Recognition of the quinol monooxygenase YgiN by an antibody Fv

The site on bacterial YgiN posed a mixed chemical problem. Its helices carried acidic and basic side chains close together, while the neighboring strands offered aromatic and aliphatic ones. A binder had to cover nonpolar surface without leaving charged groups stripped of water and unpaired.

Target sequence: MGRVVIACYAPRAGREEELHHLAREHVPRLRAEGLVTGREPIISVATDGTVVEVFEWVSEAAIAAAHESAAVRAMWDEFERVSTYVPIGSLTEAARLFSEFAPLPSVSATPPPGHE

Starting Fv: VH: QVQLVQSGAEVKKPGSSVKVSCKASGGNFKKARISWVRQAPGQGLEWMGWIKLSDGVENYAQKFQGRVIITADESSNTAYMELNSLKSEDTAVYYCAKTYDEKTSGDYYYYFNALDIWGQGTMVTVSS VL: DIVLTQTPLSLPVSLGDQASISCRSSQSLLYGSFLLYLHWYLQKPGQSPKLLIYKASNRYSGVPDRFSGSGSGTDFTLKISRVEAEDLGVYFCSQSLFPVLVTFGAGTKLELK

Structure prediction before any mutation:
Amino acid sequence: MGRVVIACYAPRAGREEELHHLAREHVPRLRAEGLVTGREPIISVATDGTVVEVFEWVSEAAIAAAHESAAVRAMWDEFERVSTYVPIGSLTEAARLFSEFAPLPSVSATPPPGHE
Amino acid sequence: QVQLVQSGAEVKKPGSSVKVSCKASGGNFKKARISWVRQAPGQGLEWMGWIKLSDGVENYAQKFQGRVIITADESSNTAYMELNSLKSEDTAVYYCAKTYDEKTSGDYYYYFNALDIWGQGTMVTVSS
Amino acid sequence: DIVLTQTPLSLPVSLGDQASISCRSSQSLLYGSFLLYLHWYLQKPGQSPKLLIYKASNRYSGVPDRFSGSGSGTDFTLKISRVEAEDLGVYFCSQSLFPVLVTFGAGTKLELK
């Protein structure tokens, strides 16, 4: 029984591109640890530059295991250097009847294997 | 052995700012996070934010966003907390405290923001 | 925002009594993108707070085994099996949402009848 979460990352000044890179790698790295389901994340950007990620943990136990994983903690330390965590309720879009966000920008004209 | 020693008490006027220091000693602080917590007279504890001593990465409580500046001097293992636009409601004892880092087998550290070592506190009085 | 509600706010006891202090969280402490952790602190008069229990039930180094913590989800309890004079003071529960948020309960004063 999975757990779907919404995580919001506000980029630190000048660190937006680094945050976008980390966001694209987040679920793949969690999946390599067996911590998330096969559901693809939805990654978007709010008008203030905040990255909004929707993804699914395998279970509550997987969340606990993530906090004990050296690889996951190292990844989250990278997020902390480039961003801060904010609640989705702080976003202007969240106050609207329908919350609309832009998709996370593509990295290149020729995407790596495995991308849509 | 591990100690956090804070700067002395201060009396300030409304509208001014205060900067409190917190020097860490007696241990390895490369992964240390220093939190700032205040306590108004007769009141409970209120977390203000934290900073990593090693790289200066900080986070602030929403209530203090825009009024507090937390900095670090890695060469001296000292954290600083500056609170601006002081009001009488800011009269409090200001504590620094170190995040507890539980070491596990396999060289893993994880922490959960428990605060195991506390400074002695710095009384800041804001009076007109 | 997470609100921690402690009960009672004042707990009069005699030495040797059992004492029980409750902390209720406005959100469950077991899920989300980040794990929430519950801790307990004791502040004696004129002193800085001291960590007693971390992660709901783990005693910090040097804490006597008469202190125990339990609970999960939204409801947590600190128990003292036999109160001693050195246990008097104000007890705070605290939650942390790693790595970004720490909040404290309002405190419970353990005092002699």
């Amino acid at each position: 029984m999975g757990r779907v979460v919404i995580a919001c990352y506000a980029p630190r000044a000048g660190r937006e591109e680094e945050l976008h890179h980390l966001a694209r790698e987040h679920v793949p790295r969690l999946r390599a640890e067996g911590l998330v389901t096969g559901r693809e994340p939805i990654i978007s950007v709010a008008t203030d530059g905040t990255v909004v990620e929707v993804f699914e943990w395998v279970s509550e136990a997987a969340i606990a295991a993530a906090h004990e994983s050296a690889a996951v903690r190292a990844m989250w330390d990278e997020f902390e250097r480039v961003s801060t965590y904010v609640p989705i309720g702080s976003l202007t879009e969240a106050a609207r009847l329908f919350s609309e966000f832009a998709p996370l920008p593509s990295v290149s004209a020729t995407p790596p294997p495995g991308h849509e | 052995q591990v100690q956090l020693v804070q700067s002395g008490a201060e009396v300030k006027k409304p509208g001014s700012s205060v900067k409190v220091s917190c020097k860490a000693s007696g241990g390895n602080f490369k992964k240390a996070r220093i939190s700032w917590v205040r306590q108004a007279p007769g009141q409970g504890l209120e977390w203000m934010g934290w900073i990593k001593l090693s790289d200066g990465v900080e986070n602030y409580a929403q209530k203090f966003q825009g009024r507090v500046i937390i900095t670090a001097d890695e060469s001296s293992n000292t954290a600083y907390m500056e609170l601006n636009s002081l009001k009488s409601e800011d009269t409090a004892v200001y504590y620094c405290a170190k995040t507890y880092d539980e070491k596990t087998s396999g060289d893993y550290y994880y922490y959960f923001n428990a605060l195991d070592i506390w400074g002695q506190g710095t009384m800041v009085t804001v009076s007109s | 925002d997470i609100v921690l509600t402690q009960t009672p706010l004042s707990l009069p006891v005699s030495l040797g009594d059992q004492a029980s202090i409750s902390c209720r969280s406005s959100q469950s402490l077991l899920y989300g993108s980040f794990l929430l952790y519950l801790h307990w602190y004791l502040q004696k008069p004129g002193q800085s707070p001291k960590l007693l229990i971390y992660k709901a039930s783990n005693r910090y180094s040097g804490v006597p085994d008469r202190f125990s913590g339990s609970g999960s989800g939204t409801d947590f309890t600190l128990k003292i099996s036999r109160v001693e004079a050195e246990d008097l003071g104000v007890y705070f529960c605290s939650q942390s949402l790693f790595p970004v948020l720490v909040t404290f309960g309002a405190g419970t004063k353990l005092e002699l009848k």

Every structure and effect on binding described here came from computation, not experiment. Residues are numbered sequentially along each chain, not by an antibody scheme. Each candidate was compared with the parent, the best design up to that point.

1. The first candidate combined heavy-chain p.Val57His with light-chain p.Phe34Arg and p.Leu35Ile. Val57 had rested against target Glu80 and Arg81, Phe34 against His67 and Tyr85, and Leu35 against Ile63, Ala64 and His67, to which its backbone also hydrogen-bonded. Carrying these changes, the Fv was predicted to be a far weaker binder, and the parent was kept. No reliable pose emerged. Placing a charge where a ring had packed may have been costly, but no change was tested alone.

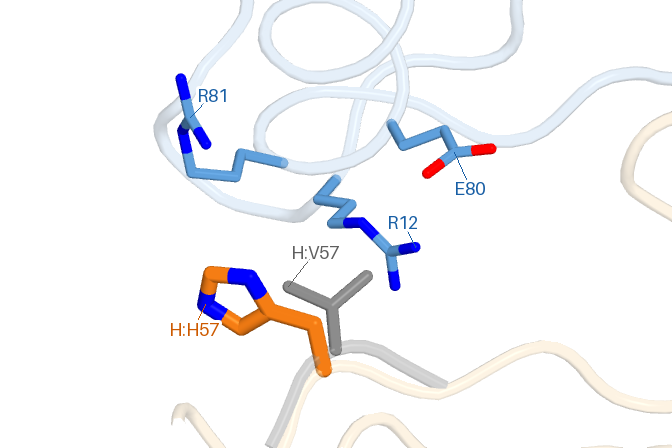
Heavy-chain p.Val57His, laid onto the parent's pose near target Arg12, Glu80 and Arg81, with the old side chain gray, the new one orange and target residues blue. Throughout, dashed lines are the polar contacts of just the one model drawn; some don't hold up in repeat predictions, and the text doesn't count them.

2. Heavy-chain p.Glu58Trp accompanied light-chain p.Gly32Tyr. Glu58 had held target Arg12 through a salt bridge and a backbone hydrogen bond; Gly32 had grazed Val5 and Ile63. Following these changes, the Fv was expected to bind about as tightly as the parent, which remained in place. Trp58 kept only the backbone bond, Tyr32 brushed target Arg3 and Ile63, and heavy-chain Arg33 lost its pairing with target Asp77. The Arg12 salt bridge thus seemed dispensable, unless other contacts offset its loss.

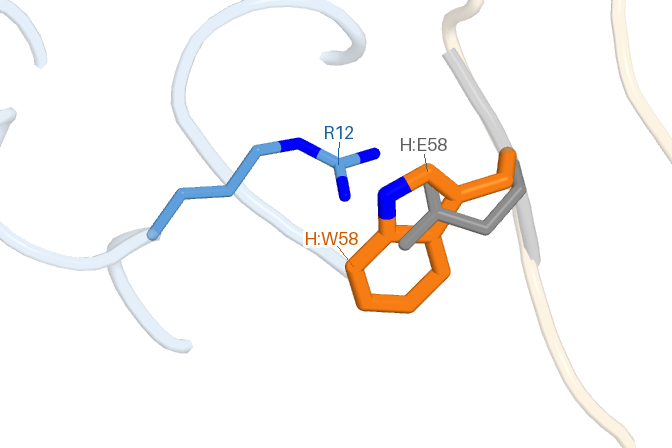
Heavy-chain p.Glu58Trp beside target Arg12.

3. Heavy-chain p.Arg33Ser was joined by light-chain p.Leu30Met and p.Ser33Gly. Arg33 had formed salt bridges with target Asp77 and Glu80. Leu30 had skimmed Glu60, and Ser33 had lightly touched Val5, Phe55, Trp57, Ile63, His67 and Trp76. Our calculations indicated that the set strongly disfavored complex formation, and it was dropped. The complex could not be modelled with confidence. Removing a cation from two carboxylates was a plausible cause, although the glycine could also have loosened its loop.

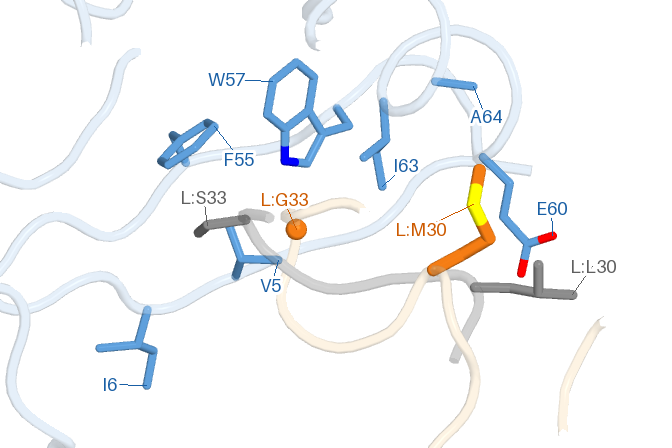
Light-chain p.Ser33Gly and p.Leu30Met near target Val5, Phe55, Trp57, Glu60 and Ile63.

4. This candidate carried light-chain p.Leu35Phe, p.Tyr37Ala, p.Phe98Trp and p.Val100Ile. Leu35 and Phe98 had packed against target His67, Tyr37 had barely reached it, and Val100 had met Tyr85. Applied to the parent, the changes were computed to be roughly binding-neutral and were not retained. Trp98 extended to target Trp76 and Tyr85, and Ile100 stayed on Tyr85. Phe35 held His67 but gave up Ile63 and Ala64, while Ala37 made no lasting contact. Gains and losses may have cancelled.

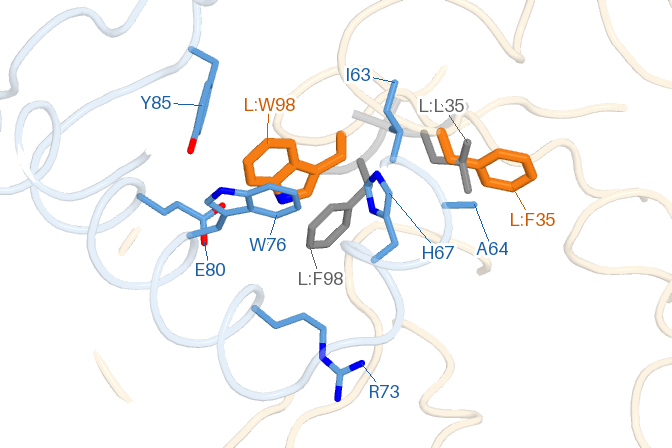
Light-chain p.Phe98Trp and p.Leu35Phe among target Ile63, Ala64, His67, Trp76 and Tyr85.

5. Heavy-chain p.Lys52Arg and p.Thr99Ala came with light-chain p.Tyr31Phe. Lys52 had paired with target Glu80, close to the like charge of Arg81. Thr99 had no stable contact, and Tyr31 had lain against Glu60. According to the model, the changes likely enhanced binding, and this candidate became the parent. Arg52, still near Arg81, bridged both Asp77 and Glu80 and hydrogen-bonded to the Asp77 backbone. Neither Ala99 nor Phe31 engaged the target steadily. A guanidinium group can span neighboring acceptors, which may explain the gain, though its share was not isolated.

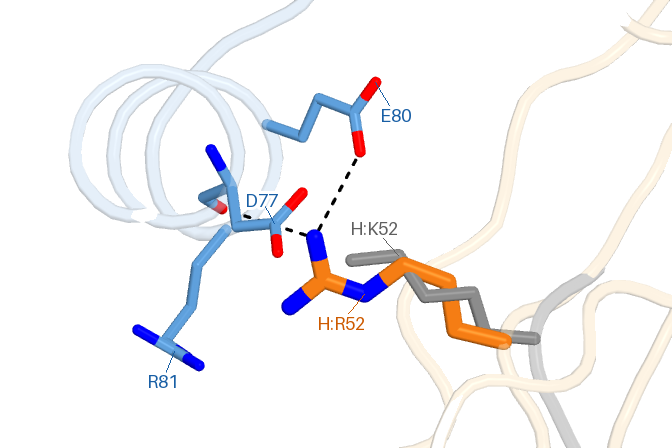
Heavy-chain p.Lys52Arg beside target Asp77, Glu80 and Arg81.

6. Light-chain p.Ser33Phe replaced a serine that had no persistent target contact in this parent. Carrying it, the Fv was predicted to be a stronger binder and became the new parent. Phe33 nestled among target His26, Phe55, Trp57, Trp76 and Tyr85, and its backbone hydrogen-bonded to His67. Light-chain Lys55 gained a salt bridge to target Glu68, while heavy-chain Arg52 lost the one to Asp77. The ring probably filled an aromatic pocket that serine was too small and polar to occupy.

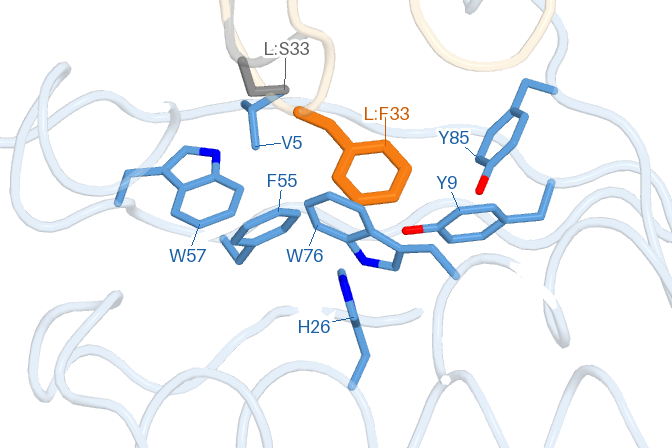
Light-chain p.Ser33Phe among target His26, Phe55, Trp57, Trp76 and Tyr85.

7. Light-chain p.Leu35Tyr altered a residue that now packed only against target His67. Following this change, predicted binding was about as tight as before, so the parent stood. Tyr35 added packing with Ala64 and a backbone hydrogen bond to His67, but light-chain Phe33 lost touch with target Phe55. One contact may simply have been traded for another.

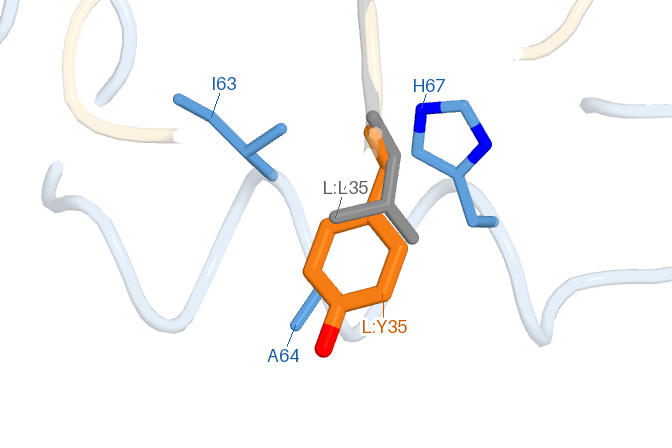
Light-chain p.Leu35Tyr beside target Ile63, Ala64 and His67.

8. Heavy-chain p.Tyr108Ser removed a ring that had covered target Ala70 and Ala74. Our calculations indicated that the change was essentially neutral toward complex formation, and it was set aside. Ser108 only grazed Ala70, while heavy-chain Tyr110 picked up target His67. Covering the two small alanines apparently contributed little.

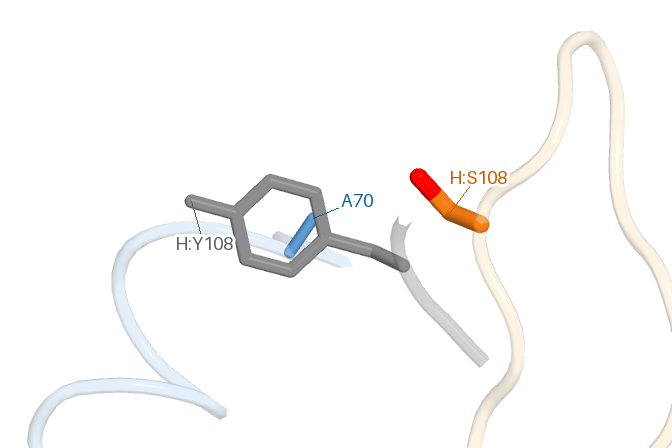
Heavy-chain p.Tyr108Ser near target Ala70, with the parent laid onto the new pose.

9. Heavy-chain p.Tyr110Phe was combined with light-chain p.Phe33Leu, p.Leu35Ser and p.Tyr37Phe. Tyr110 had packed along target Glu68, Ser69, Ala70 and Arg73, hydrogen-bonding to the Glu68 and Ala70 backbone. Phe33 had occupied the aromatic pocket, Leu35 had met His67, and Tyr37 had brushed His67 and Arg73. Applied to the parent, the set disfavored binding in the model and was discarded. Phe110 lost those hydrogen bonds, and Leu33 reached only target Phe55 and Tyr85. These losses probably outweighed new bonds from Ser35 to the Ile63 and Ala64 backbone and the packing of Phe37 on His67.

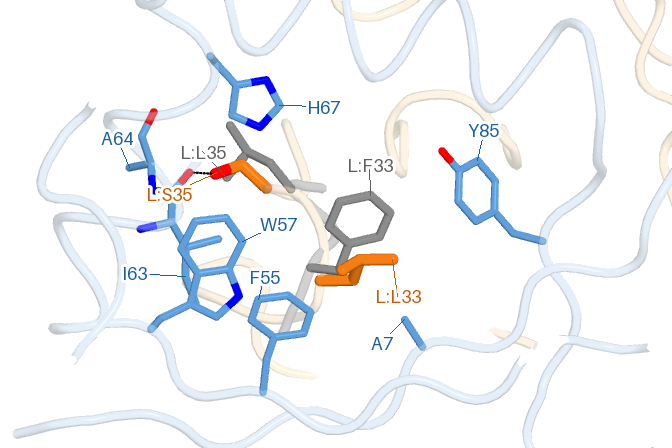
Light-chain p.Phe33Leu and p.Leu35Ser near target Phe55, Trp57, Ile63, Ala64, His67 and Tyr85.

10. Heavy-chain p.Tyr111Lys replaced a residue that hydrogen-bonded to target Glu80 and, through its backbone, to Arg73. From what the model showed, the change likely diminished binding, so the tyrosine stayed. Lys111 kept the backbone bond but formed no salt bridge with Glu80, and light-chain Lys55 parted from target Glu68. A complementary charge apparently could not substitute for a hydroxyl positioned by a rigid ring.

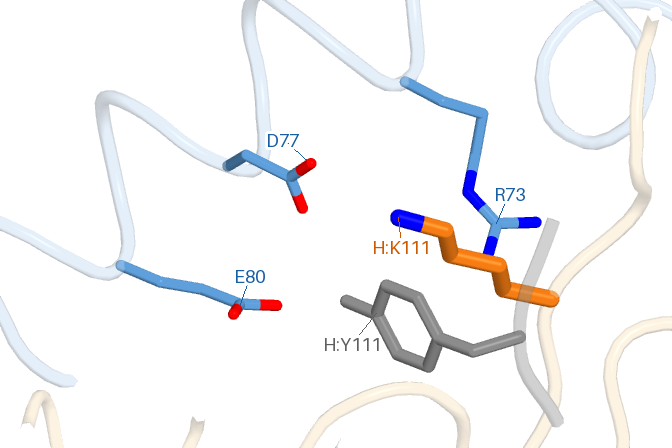
Heavy-chain p.Tyr111Lys near target Arg73, Asp77 and Glu80.

11. Heavy-chain p.Asn59His was paired with p.Tyr111His in the same chain. Asn59 had just reached target Thr84, and Tyr111 had bonded to Arg73 and Glu80. Carrying both, the Fv was predicted to be a weaker binder, leaving the parent unchanged. His59 only skimmed target Tyr85 and His111 only Arg73. As with lysine, the Glu80 bond disappeared, suggesting that tyrosine's reach mattered, although the change at 59 may have contributed.

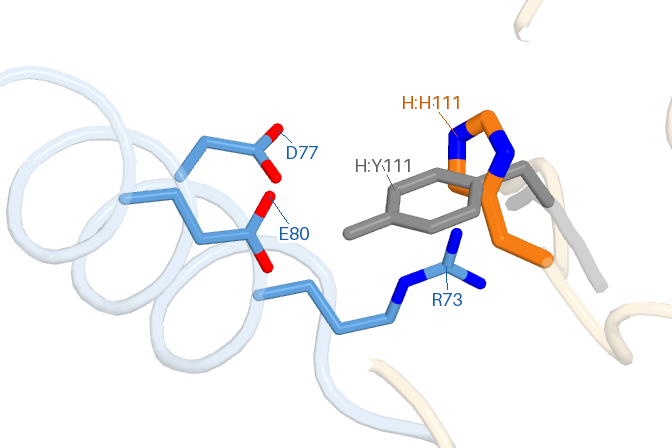
Heavy-chain p.Tyr111His near target Arg73, Asp77 and Glu80.

12. Heavy-chain p.Lys103Asp, p.Gly106Ser and p.Tyr108Ser accompanied light-chain p.Leu35Tyr. Lys103 and Gly106 had lacked steady contacts; Tyr108 had covered target Ala70 and Ala74, and Leu35 had met His67. Following these changes, the Fv was expected to bind more tightly, and it became the parent. Ser108 packed against target Arg73, Tyr35 against Ala64 and His67, and heavy-chain Tyr109 gained packing and a backbone bond with Asp77. Asp103 and Ser106 made no stable contact. Since the other two changes had each been neutral alone, these may have acted indirectly, through the charge or shape of CDR-H3.

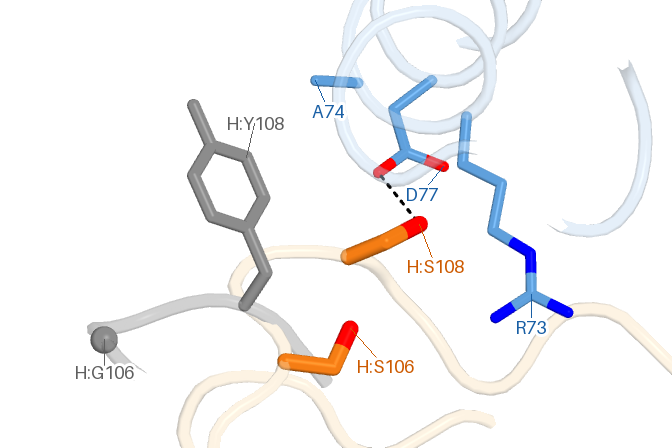
Heavy-chain p.Tyr108Ser and p.Gly106Ser near target Arg73, Ala74 and Asp77, with the parent laid onto the new pose.

13. Light-chain p.Ala56Ile enlarged a CDR-L2 residue with no regular target contact. Our calculations indicated that it was about neutral toward complex formation, and it was not adopted. Ile56 also stayed clear of the target, so its added bulk presumably had nothing to pack against.

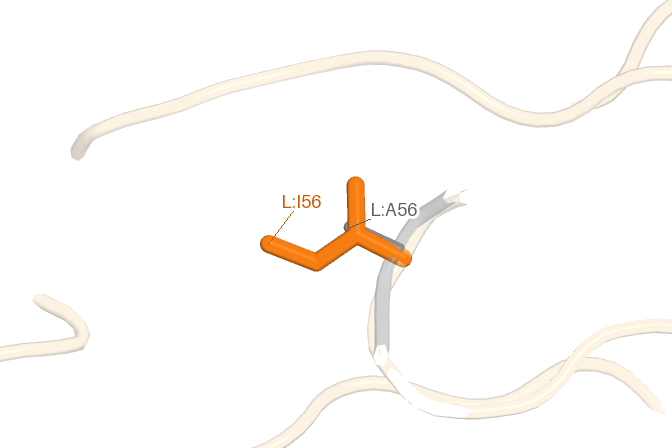
Light-chain p.Ala56Ile, with no target residue close enough to be drawn.

14. Heavy-chain p.Phe112Asn came with light-chain p.Pro99Asn. Phe112 had made no lasting contact, whereas Pro99 had packed against target Tyr85. Applied to the parent, the pair was predicted to favor binding and was retained. Asn99 hydrogen-bonded to target Glu80, while Asn112 remained out of contact. Heavy-chain Asp103 and Tyr109 now engaged target Arg73, though light-chain Phe33 lost Trp76 and its His67 bond. An extra donor for Glu80 and a resettled CDR-H3 were both plausible, inseparable explanations.

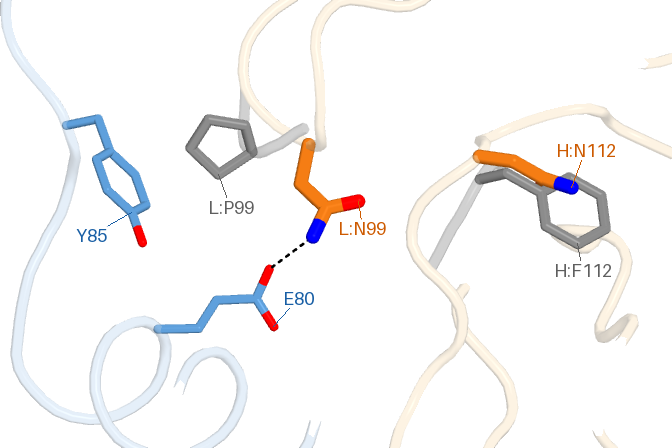
Light-chain p.Pro99Asn and heavy-chain p.Phe112Asn near target Glu80 and Tyr85.

Candidate 14 was the best design overall, accumulating the changes of candidates 5, 6, 12 and 14. Its interface was modelled with confidence, and its predicted binding far exceeded that of the starting Fv.

Final Fv: VH: QVQLVQSGAEVKKPGSSVKVSCKASGGNFKKARISWVRQAPGQGLEWMGWIRLSDGVENYAQKFQGRVIITADESSNTAYMELNSLKSEDTAVYYCAKAYDEDTSSDSYYYNNALDIWGQGTMVTVSS VL: DIVLTQTPLSLPVSLGDQASISCRSSQSLLFGFFYLYLHWYLQKPGQSPKLLIYKASNRYSGVPDRFSGSGSGTDFTLKISRVEAEDLGVYFCSQSLFNVLVTFGAGTKLELK

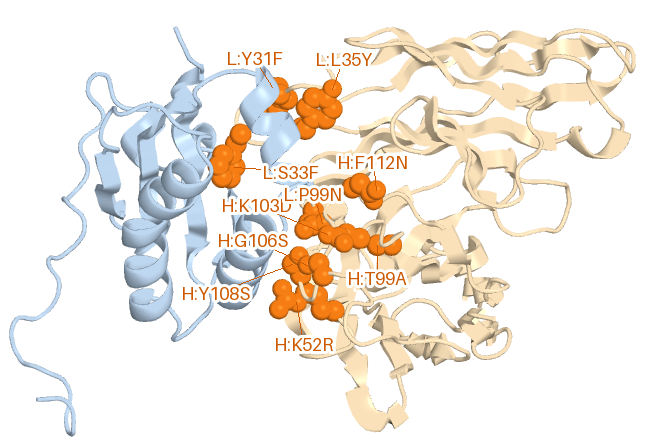
The final complex, with the target pale blue, the binder pale orange and side chains that differ from the start as orange spheres.

The predictions favored an aromatic ring at light-chain 33, set among target His26, Phe55, Trp57 and Tyr85; this was the only gain traced to a single change. Light-chain Phe34, Phe98 and Val100 extended the nonpolar cover over target Tyr85, with Tyr35 and Tyr37 against His67. Around target Glu80, the favored design placed cations and hydrogen-bond donors: heavy-chain Arg33, Arg52 and Tyr111, and light-chain Asn99. Heavy-chain Asp103 paired with target Arg73, while heavy-chain Tyr110 and light-chain Lys55 addressed Glu68.

The predictions argued against replacing heavy-chain Tyr111. More tentatively, because these changes came in groups, they disfavored shrinking light-chain Phe33, charging light-chain 34, and removing heavy-chain Arg33 or the hydroxyl of heavy-chain Tyr110. Extra bulk at light-chain 35 or 56 alone brought no computed benefit.